Engineer: What surface of the target does this antibody Fv cover?

Analyst: Mostly a stretch of strands and the turn between them on an ArsR family transcriptional regulator, along with a nearby loop and the edge of a helix. Arginine and lysine side chains lie there among hydrophobic ones.

Engineer: The target sequence is: MELETVAKVLKELGHPVRLKVYKEITKAGYTGIPVGDIQAKVNIPASTLTHHISALVSAKLVKQRRVGRVLFCAIEYGALEAVIEYLTSECCINEQPTDQ

The starting design is: VH: QVQLVQSGAEVKKPGSSVKVSCKASGGSVSEYEIGWVRQAPGQGLEWVGSVFELYGMRNYARKFQGRVTITADKSSNIAYMELTSLRFEDTAVYYCARKDHGWETTTDVSSNDGMDVWGQGTTVTVSS VL: QSALTQPPSASGSPGQSVTISCTGTYNDPDLFNSVSWYQQHAGKVPKLMIFEVSKRASGVPDRFSGSKSGNTASLTVSGLQAEDEADYYCSSLGDEDNTTVFGGGTKLTVL

Here is the predicted structure of the unmutated complex.
């Protein structure tokens, strides 16, 4: 995963209200949760919620599915998992050997 | 490669009921919206209703409200349409069809209401 | 309780383009955004050609195209061929519900 992609994910998650939205979607599991139910749980205006969901989708953290007139959101774990791997990989590769 | 295979032709009397089955292969009937469409002889396509079992969603055309029940059984991988109080005008070919509502990773999410896989059709004839 | 209106027939000569209309009665034309088109040859099951207004189904030639303006969707068949002779149906979601509605169908004749 490229540095710019990792930075985008972290930037988008760094908003407290957006992180709350993300957590409600996470709690719903892989089948997803209707946007109306997210709104009820987070208690923010519909336009504000749409903005936050759009940011999460743009960062590849959330995916959407429209069934008739109902819009579902679910977690797209791949991007977050790759970010975690990026942050934790290469630990200590420049550390000098010690004589122990 | 999802396939839908329907039960055989039925001849029914007015006032009776018919239950048409639609067996899926290559996919799970609970993971798709399964719609039912009928076509009377020489007539156009008419939507009857649908089920999306994963979400517990069931929708019926107003014309059929109270006479139709559409279900999907995950364990057998079969969807059903039951139509009661049959009339002569219910004589038609009944199709099941799948809508595959994909997950989108873009902000342009439109409803995919296209029925991309169709069963072969089941002829129901209502006669006395 | 939306209705979709199609012309009952259309015709064209081989190589020409034909456009079939599908007009809804949506109060908000932006709700008319899930249009699909189906082709049905005599005695055959319907085949999905276009979904989401303008997207071609798998294996459908690019001479089939869809568009929408306001409450009117259009299917255009360019480079008309004999095998295009069939009935064509549009469908869409109901105005404010999760029901589906079909147009009455258009019989396309290739002259």

How should I read the trials?

Analyst: Every structure and every effect of a swap is a computed prediction, not a measurement. H: and L: mark the binder's heavy and light chains, and target residues have no prefix. Numbering runs sequentially along each chain, without an antibody scheme.

Engineer: The first trial is H:Y55->H in CDR-H2. The tyrosine rests against T31, R65 and F72, and hydrogen-bonds to R65 and the T31 backbone. Does the swap compromise recognition of the target?

Analyst: No, predicted recognition improves, and the swap is kept. Histidine makes the same contacts, while nearby H:M57 now reaches F72. The smaller polar ring may let the loop settle better without giving up its hydrogen bonds.

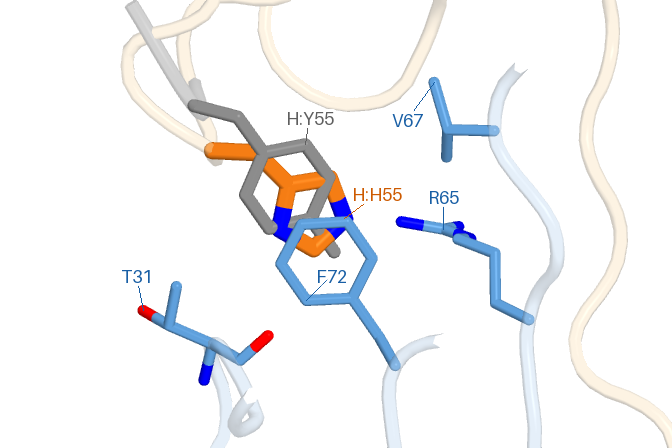
H:Y55->H, with the old side chain gray, the new one orange, and target residues T31, R65, V67 and F72 blue. Each close-up shows one of several predicted models, with close polar atoms joined by dashes; the description keeps to bonds found in a majority of the models.

Engineer: L:N33->R changes a CDR-L1 asparagine that only grazes R69. Does this variant retain less affinity than the best design so far?

Analyst: Yes, it is predicted to retain less, so asparagine stays. The arginine lands near R66, and the like charges probably repel. Contacts around R69 shift too: L:D97 trades its backbone hydrogen bond for a salt bridge, L:L31 loses its backbone bond, and L:L93 stops leaning on that residue.

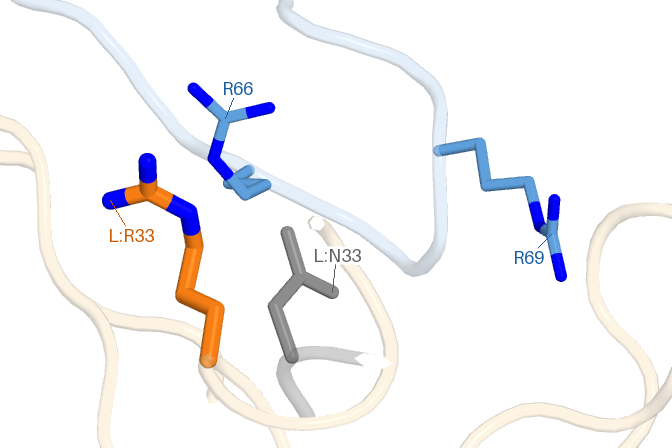
L:N33->R, with target residues R66 and R69.

Engineer: In CDR-H3, H:T106 just brushes V57 and Q64. Could H:T106->H give the binder a tighter hold?

Analyst: No, the modelled hold stays similar, and the swap is set aside. Histidine skims the same residues, which suggests that neither side chain contributes much directly.

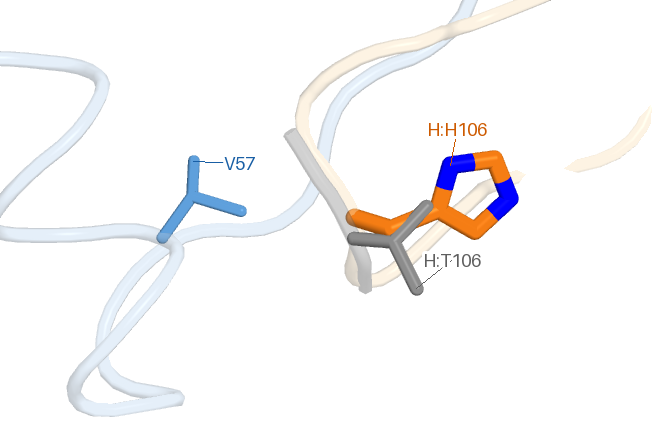
H:T106->H, with target residue V57.

Engineer: H:V109->P and H:S111->N come together in CDR-H3. The valine lies against Q64, R66 and L71, while the serine hardly reaches R66 and G68. Any binding penalty from the pair?

Analyst: None; it's a predicted bonus, and both are carried forward. Proline sits against Q64 and L71, with a backbone hydrogen bond to R66, and asparagine presses on R66. L:D97 loses its backbone bond to R69. A stiffer loop or fuller contact at H:N111 could explain the gain, but neither swap can take the credit alone.

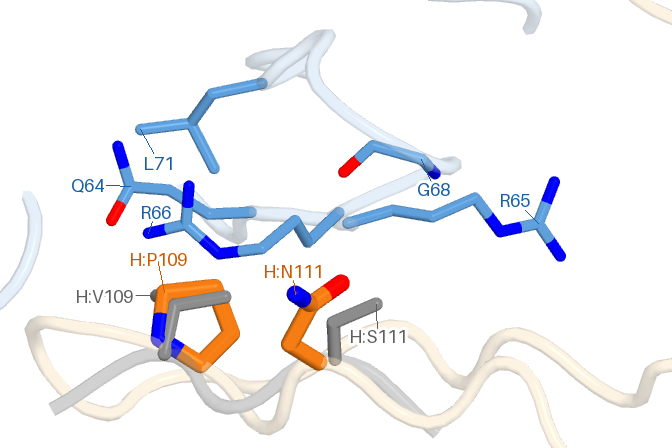
H:V109->P and H:S111->N, with target residues Q64, R65, R66, G68 and L71.

Engineer: H:H55->F replaces the histidine that touches T31, R65 and F72 and hydrogen-bonds to R65 and the T31 backbone. Does that compromise recognition?

Analyst: Yes, severely in the prediction, so histidine stays. Phenylalanine touches the same residues but cannot make those hydrogen bonds, and H:H101 no longer rests against R65. Since histidine and tyrosine both supply the bonds, this site appears to need a ring with a polar group.

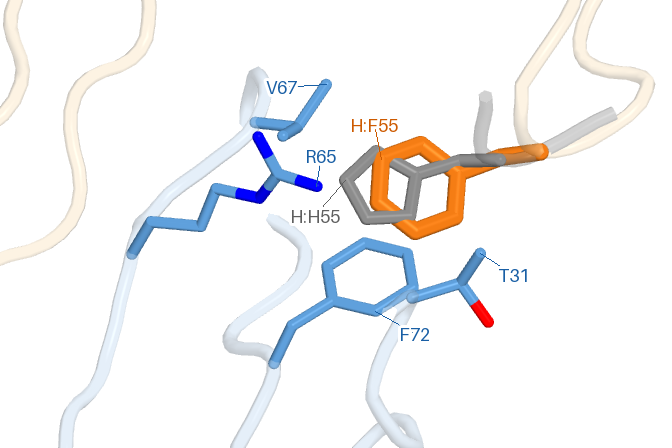
H:H55->F, with target residues T31, R65, V67 and F72.

Engineer: L:D97 in CDR-L3 now has only glancing contact with R69. Does the L:D97->G variant retain less affinity than the best design so far?

Analyst: No, its computed affinity is about the same, and the swap is not adopted. Glycine also just grazes R69. An acidic side chain near an arginine seems to add little when the two are not firmly paired.

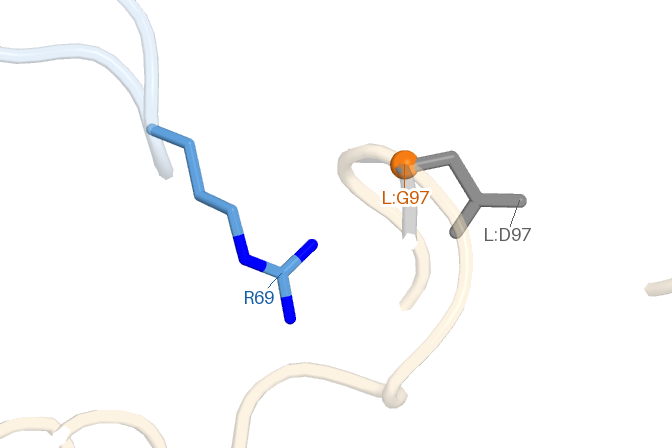
L:D97->G, with target residue R69.

Engineer: Back in CDR-H3, H:N111 leans on R66. Could H:N111->Y tighten the hold?

Analyst: No, the expected hold is similar, so asparagine remains. Tyrosine leans on R66 as well, and its larger ring apparently finds nothing more to use.

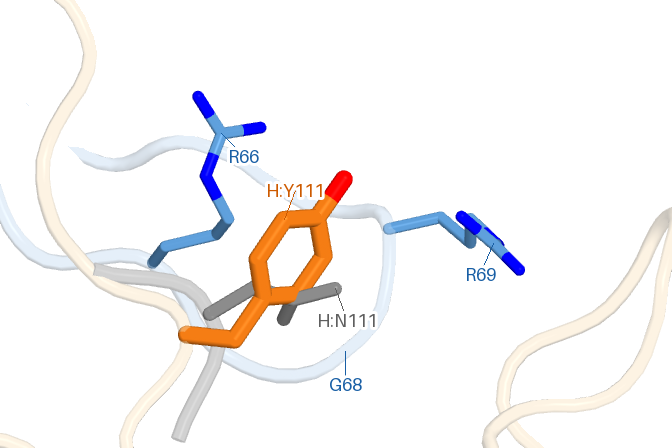
H:N111->Y, with target residues R66, G68 and R69.

Engineer: This trial pairs H:M57->Y in CDR-H2 with L:L93->D in CDR-L3. The methionine covers V67 and F72, and the leucine lies against the turn at G68 and R69. Is there a binding penalty?

Analyst: Yes, a penalty is predicted, and both swaps are dropped. Tyrosine still covers V67 and F72, but aspartate keeps only a faint contact with G68. R69 also loses its contacts with L:L31 and its backbone hydrogen bond with L:N98. The leucine may support the light chain's fit around the turn in a way a short, charged side chain cannot, though the pair does not isolate it.

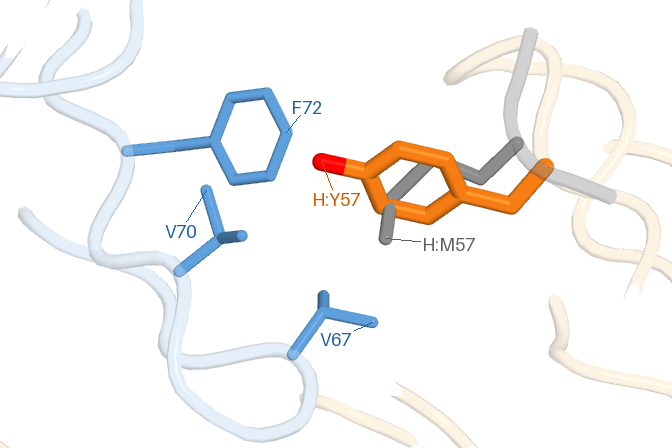
H:M57->Y, with target residues V67, V70 and F72.

Engineer: Now take H:P109->D with L:L31->Y. The proline meets Q64 and L71, and its backbone bonds to R66. The CDR-L1 leucine touches R69 and bonds to it through its own backbone. Do these swaps compromise recognition?

Analyst: Yes, predicted recognition falls sharply, and neither is kept. Aspartate finds no lasting contact with the target. Tyrosine stays against R69 without the backbone bond, while L:E96 gains one there. A charged group probably suits the surface by L71 poorly, but either swap could contribute to the loss.

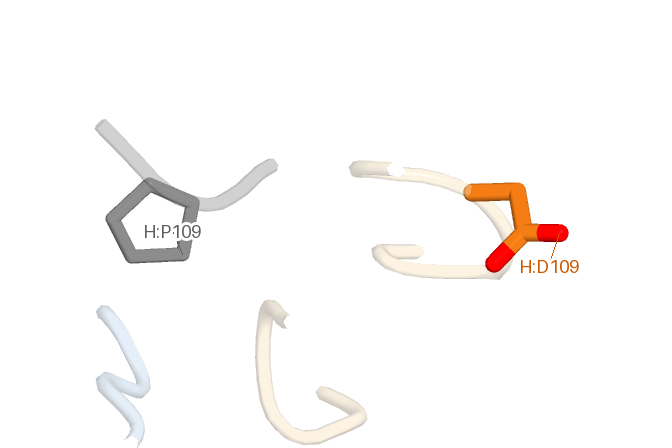
H:P109->D, with the old binder laid onto the new pose and no target residue near enough to draw.

Engineer: L:L31->R alone replaces that same leucine, with its packing and backbone bond to R69. Does the variant retain less affinity than the best design so far?

Analyst: No, it is predicted to retain about the same, and leucine stays. The arginine scarcely meets R69, but L:D28 gains a salt bridge to R69 and L:D97 a backbone hydrogen bond. These neighbours may make up for what is lost.

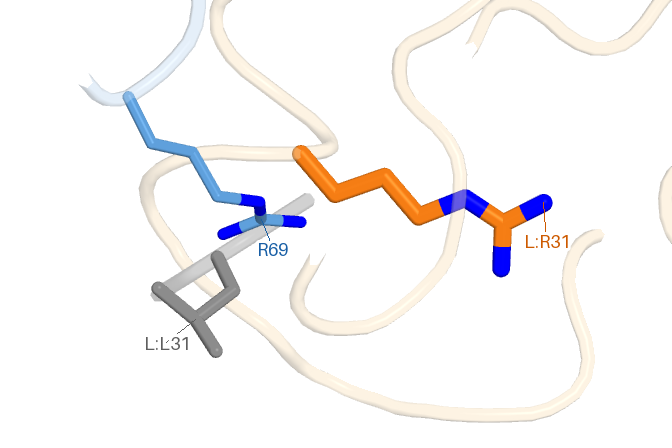
L:L31->R, with target residue R69.

Engineer: H:H55->Y restores the starting tyrosine, together with H:M57->I. The histidine bonds to T31 and R65 and touches both, along with F72, while the methionine covers V67 and F72. Could the pair give a tighter hold?

Analyst: No, the modelled hold is looser, and both are discarded. Tyrosine keeps the histidine's contacts, but isoleucine has no stable contact, perhaps because its branched side chain lacks methionine's reach. Tyrosine already trails histidine in the first trial, so isoleucine's share of the loss is uncertain.

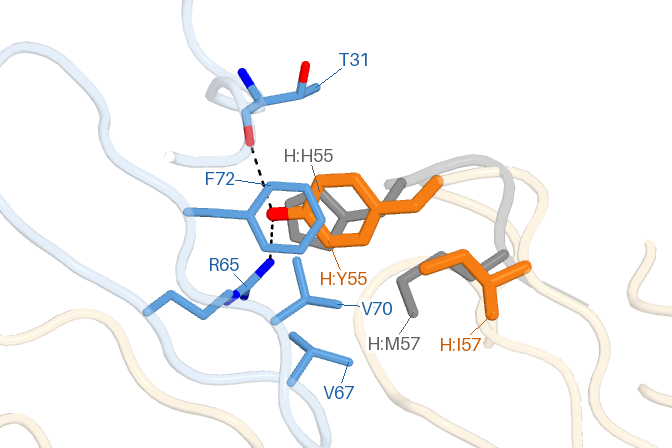
H:H55->Y and H:M57->I, with target residues T31, R65, V67, V70 and F72.

Engineer: H:H101 in CDR-H3 nestles against R65 and V67. Its backbone hydrogen-bonds to R65, and its ring to the R66 backbone. Any binding penalty from H:H101->F?

Analyst: Yes, a computed penalty, so histidine is retained. Phenylalanine preserves the packing and the bond to R65 but loses the bond to R66. As at H:H55, a ring without polar atoms seems to do only part of the job.

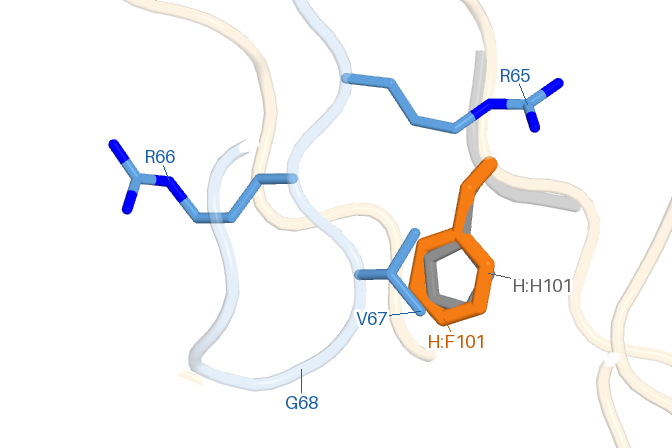
H:H101->F, with target residues R65, R66, V67 and G68.

Engineer: H:P109->L replaces the proline that sits against Q64 and L71 and bonds through its backbone to R66. Is recognition compromised?

Analyst: No, predicted recognition is essentially unaffected, and proline stays. Leucine covers Q64 and L71 without that bond. Meanwhile H:N111 switches from leaning on R66 to hydrogen-bonding with it, and H:M57 reaches V70. Nonpolar contact here may matter more than proline's rigidity.

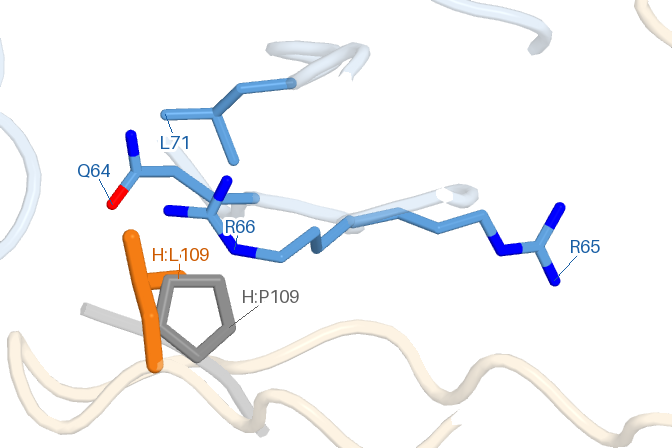
H:P109->L, with target residues Q64, R65, R66 and L71.

Engineer: H:G102 in CDR-H3 only skims Q64 and R65. Does the H:G102->P variant retain less affinity than the best design so far?

Analyst: No, it is predicted to hold more, and the swap is carried forward. Proline skims the same residues, so the contacts don't explain the gain. Replacing flexible glycine may steady the loop between H:H101 and H:W103, which both lie against the target.

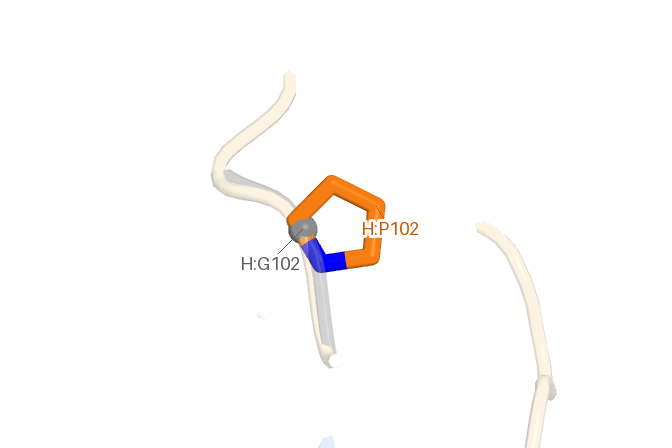
H:G102->P, with no target residue near enough to draw.

Engineer: Further along that loop, H:T106 still brushes V57 and Q64. Could H:T106->P give the binder a tighter hold?

Analyst: No, a looser hold is predicted, so threonine stays. Proline makes no persistent contact, H:H101 loses its packing against R65, and H:W103 comes away from F72 and C73. Because histidine is tolerated here, the likely cause is proline's backbone constraint shifting the rest of the loop.

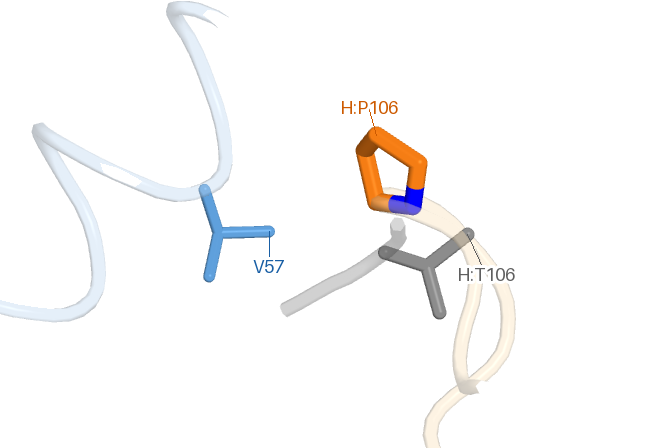
H:T106->P, with target residue V57.

Engineer: Which design comes out best overall?

Analyst: The one carrying H:Y55->H, H:G102->P, H:V109->P and H:S111->N, with the light chain unchanged. It is predicted to bind far better than the start, and its interface is modelled with confidence.

Its sequence is: VH: QVQLVQSGAEVKKPGSSVKVSCKASGGSVSEYEIGWVRQAPGQGLEWVGSVFELHGMRNYARKFQGRVTITADKSSNIAYMELTSLRFEDTAVYYCARKDHPWETTTDPSNNDGMDVWGQGTTVTVSS VL: QSALTQPPSASGSPGQSVTISCTGTYNDPDLFNSVSWYQQHAGKVPKLMIFEVSKRASGVPDRFSGSKSGNTASLTVSGLQAEDEADYYCSSLGDEDNTTVFGGGTKLTVL

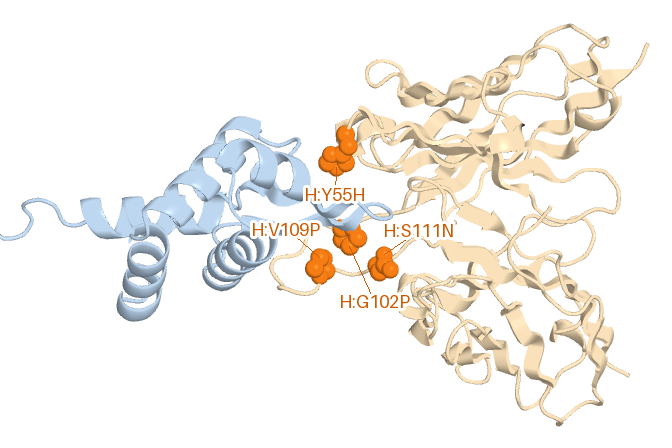
The whole final complex, with the target pale blue, the binder pale orange and the side chains that differ from the start as orange spheres.

Engineer: So what does this target want from a binder?

Analyst: The predictions favor a CDR-H3 laid along the target's strands. H:W103 spreads its large ring over K63 to R65 and F72 to A74, the H:E104 backbone pairs with that of Q64, and H:T107 meets the helix at S54 and V57. Around R65, they favor hydrogen-bonding rings at H:H55 and H:H101, with histidine the best of those tried.

Nonpolar residues fill out the favored interface: H:F52 and H:M57 over V67, proline or leucine at heavy position 109 beside L71, and L:L93 at the turn, where the light chain hydrogen-bonds around R69. Proline is favored at heavy position 102, although it scarcely meets the target.

The predictions argue against phenylalanine in place of either histidine, arginine at L:N33 near R66, and proline at H:T106. They also suggest caution about trading hydrophobic contacts for aspartate just because the surface is basic, though that evidence comes only from paired swaps.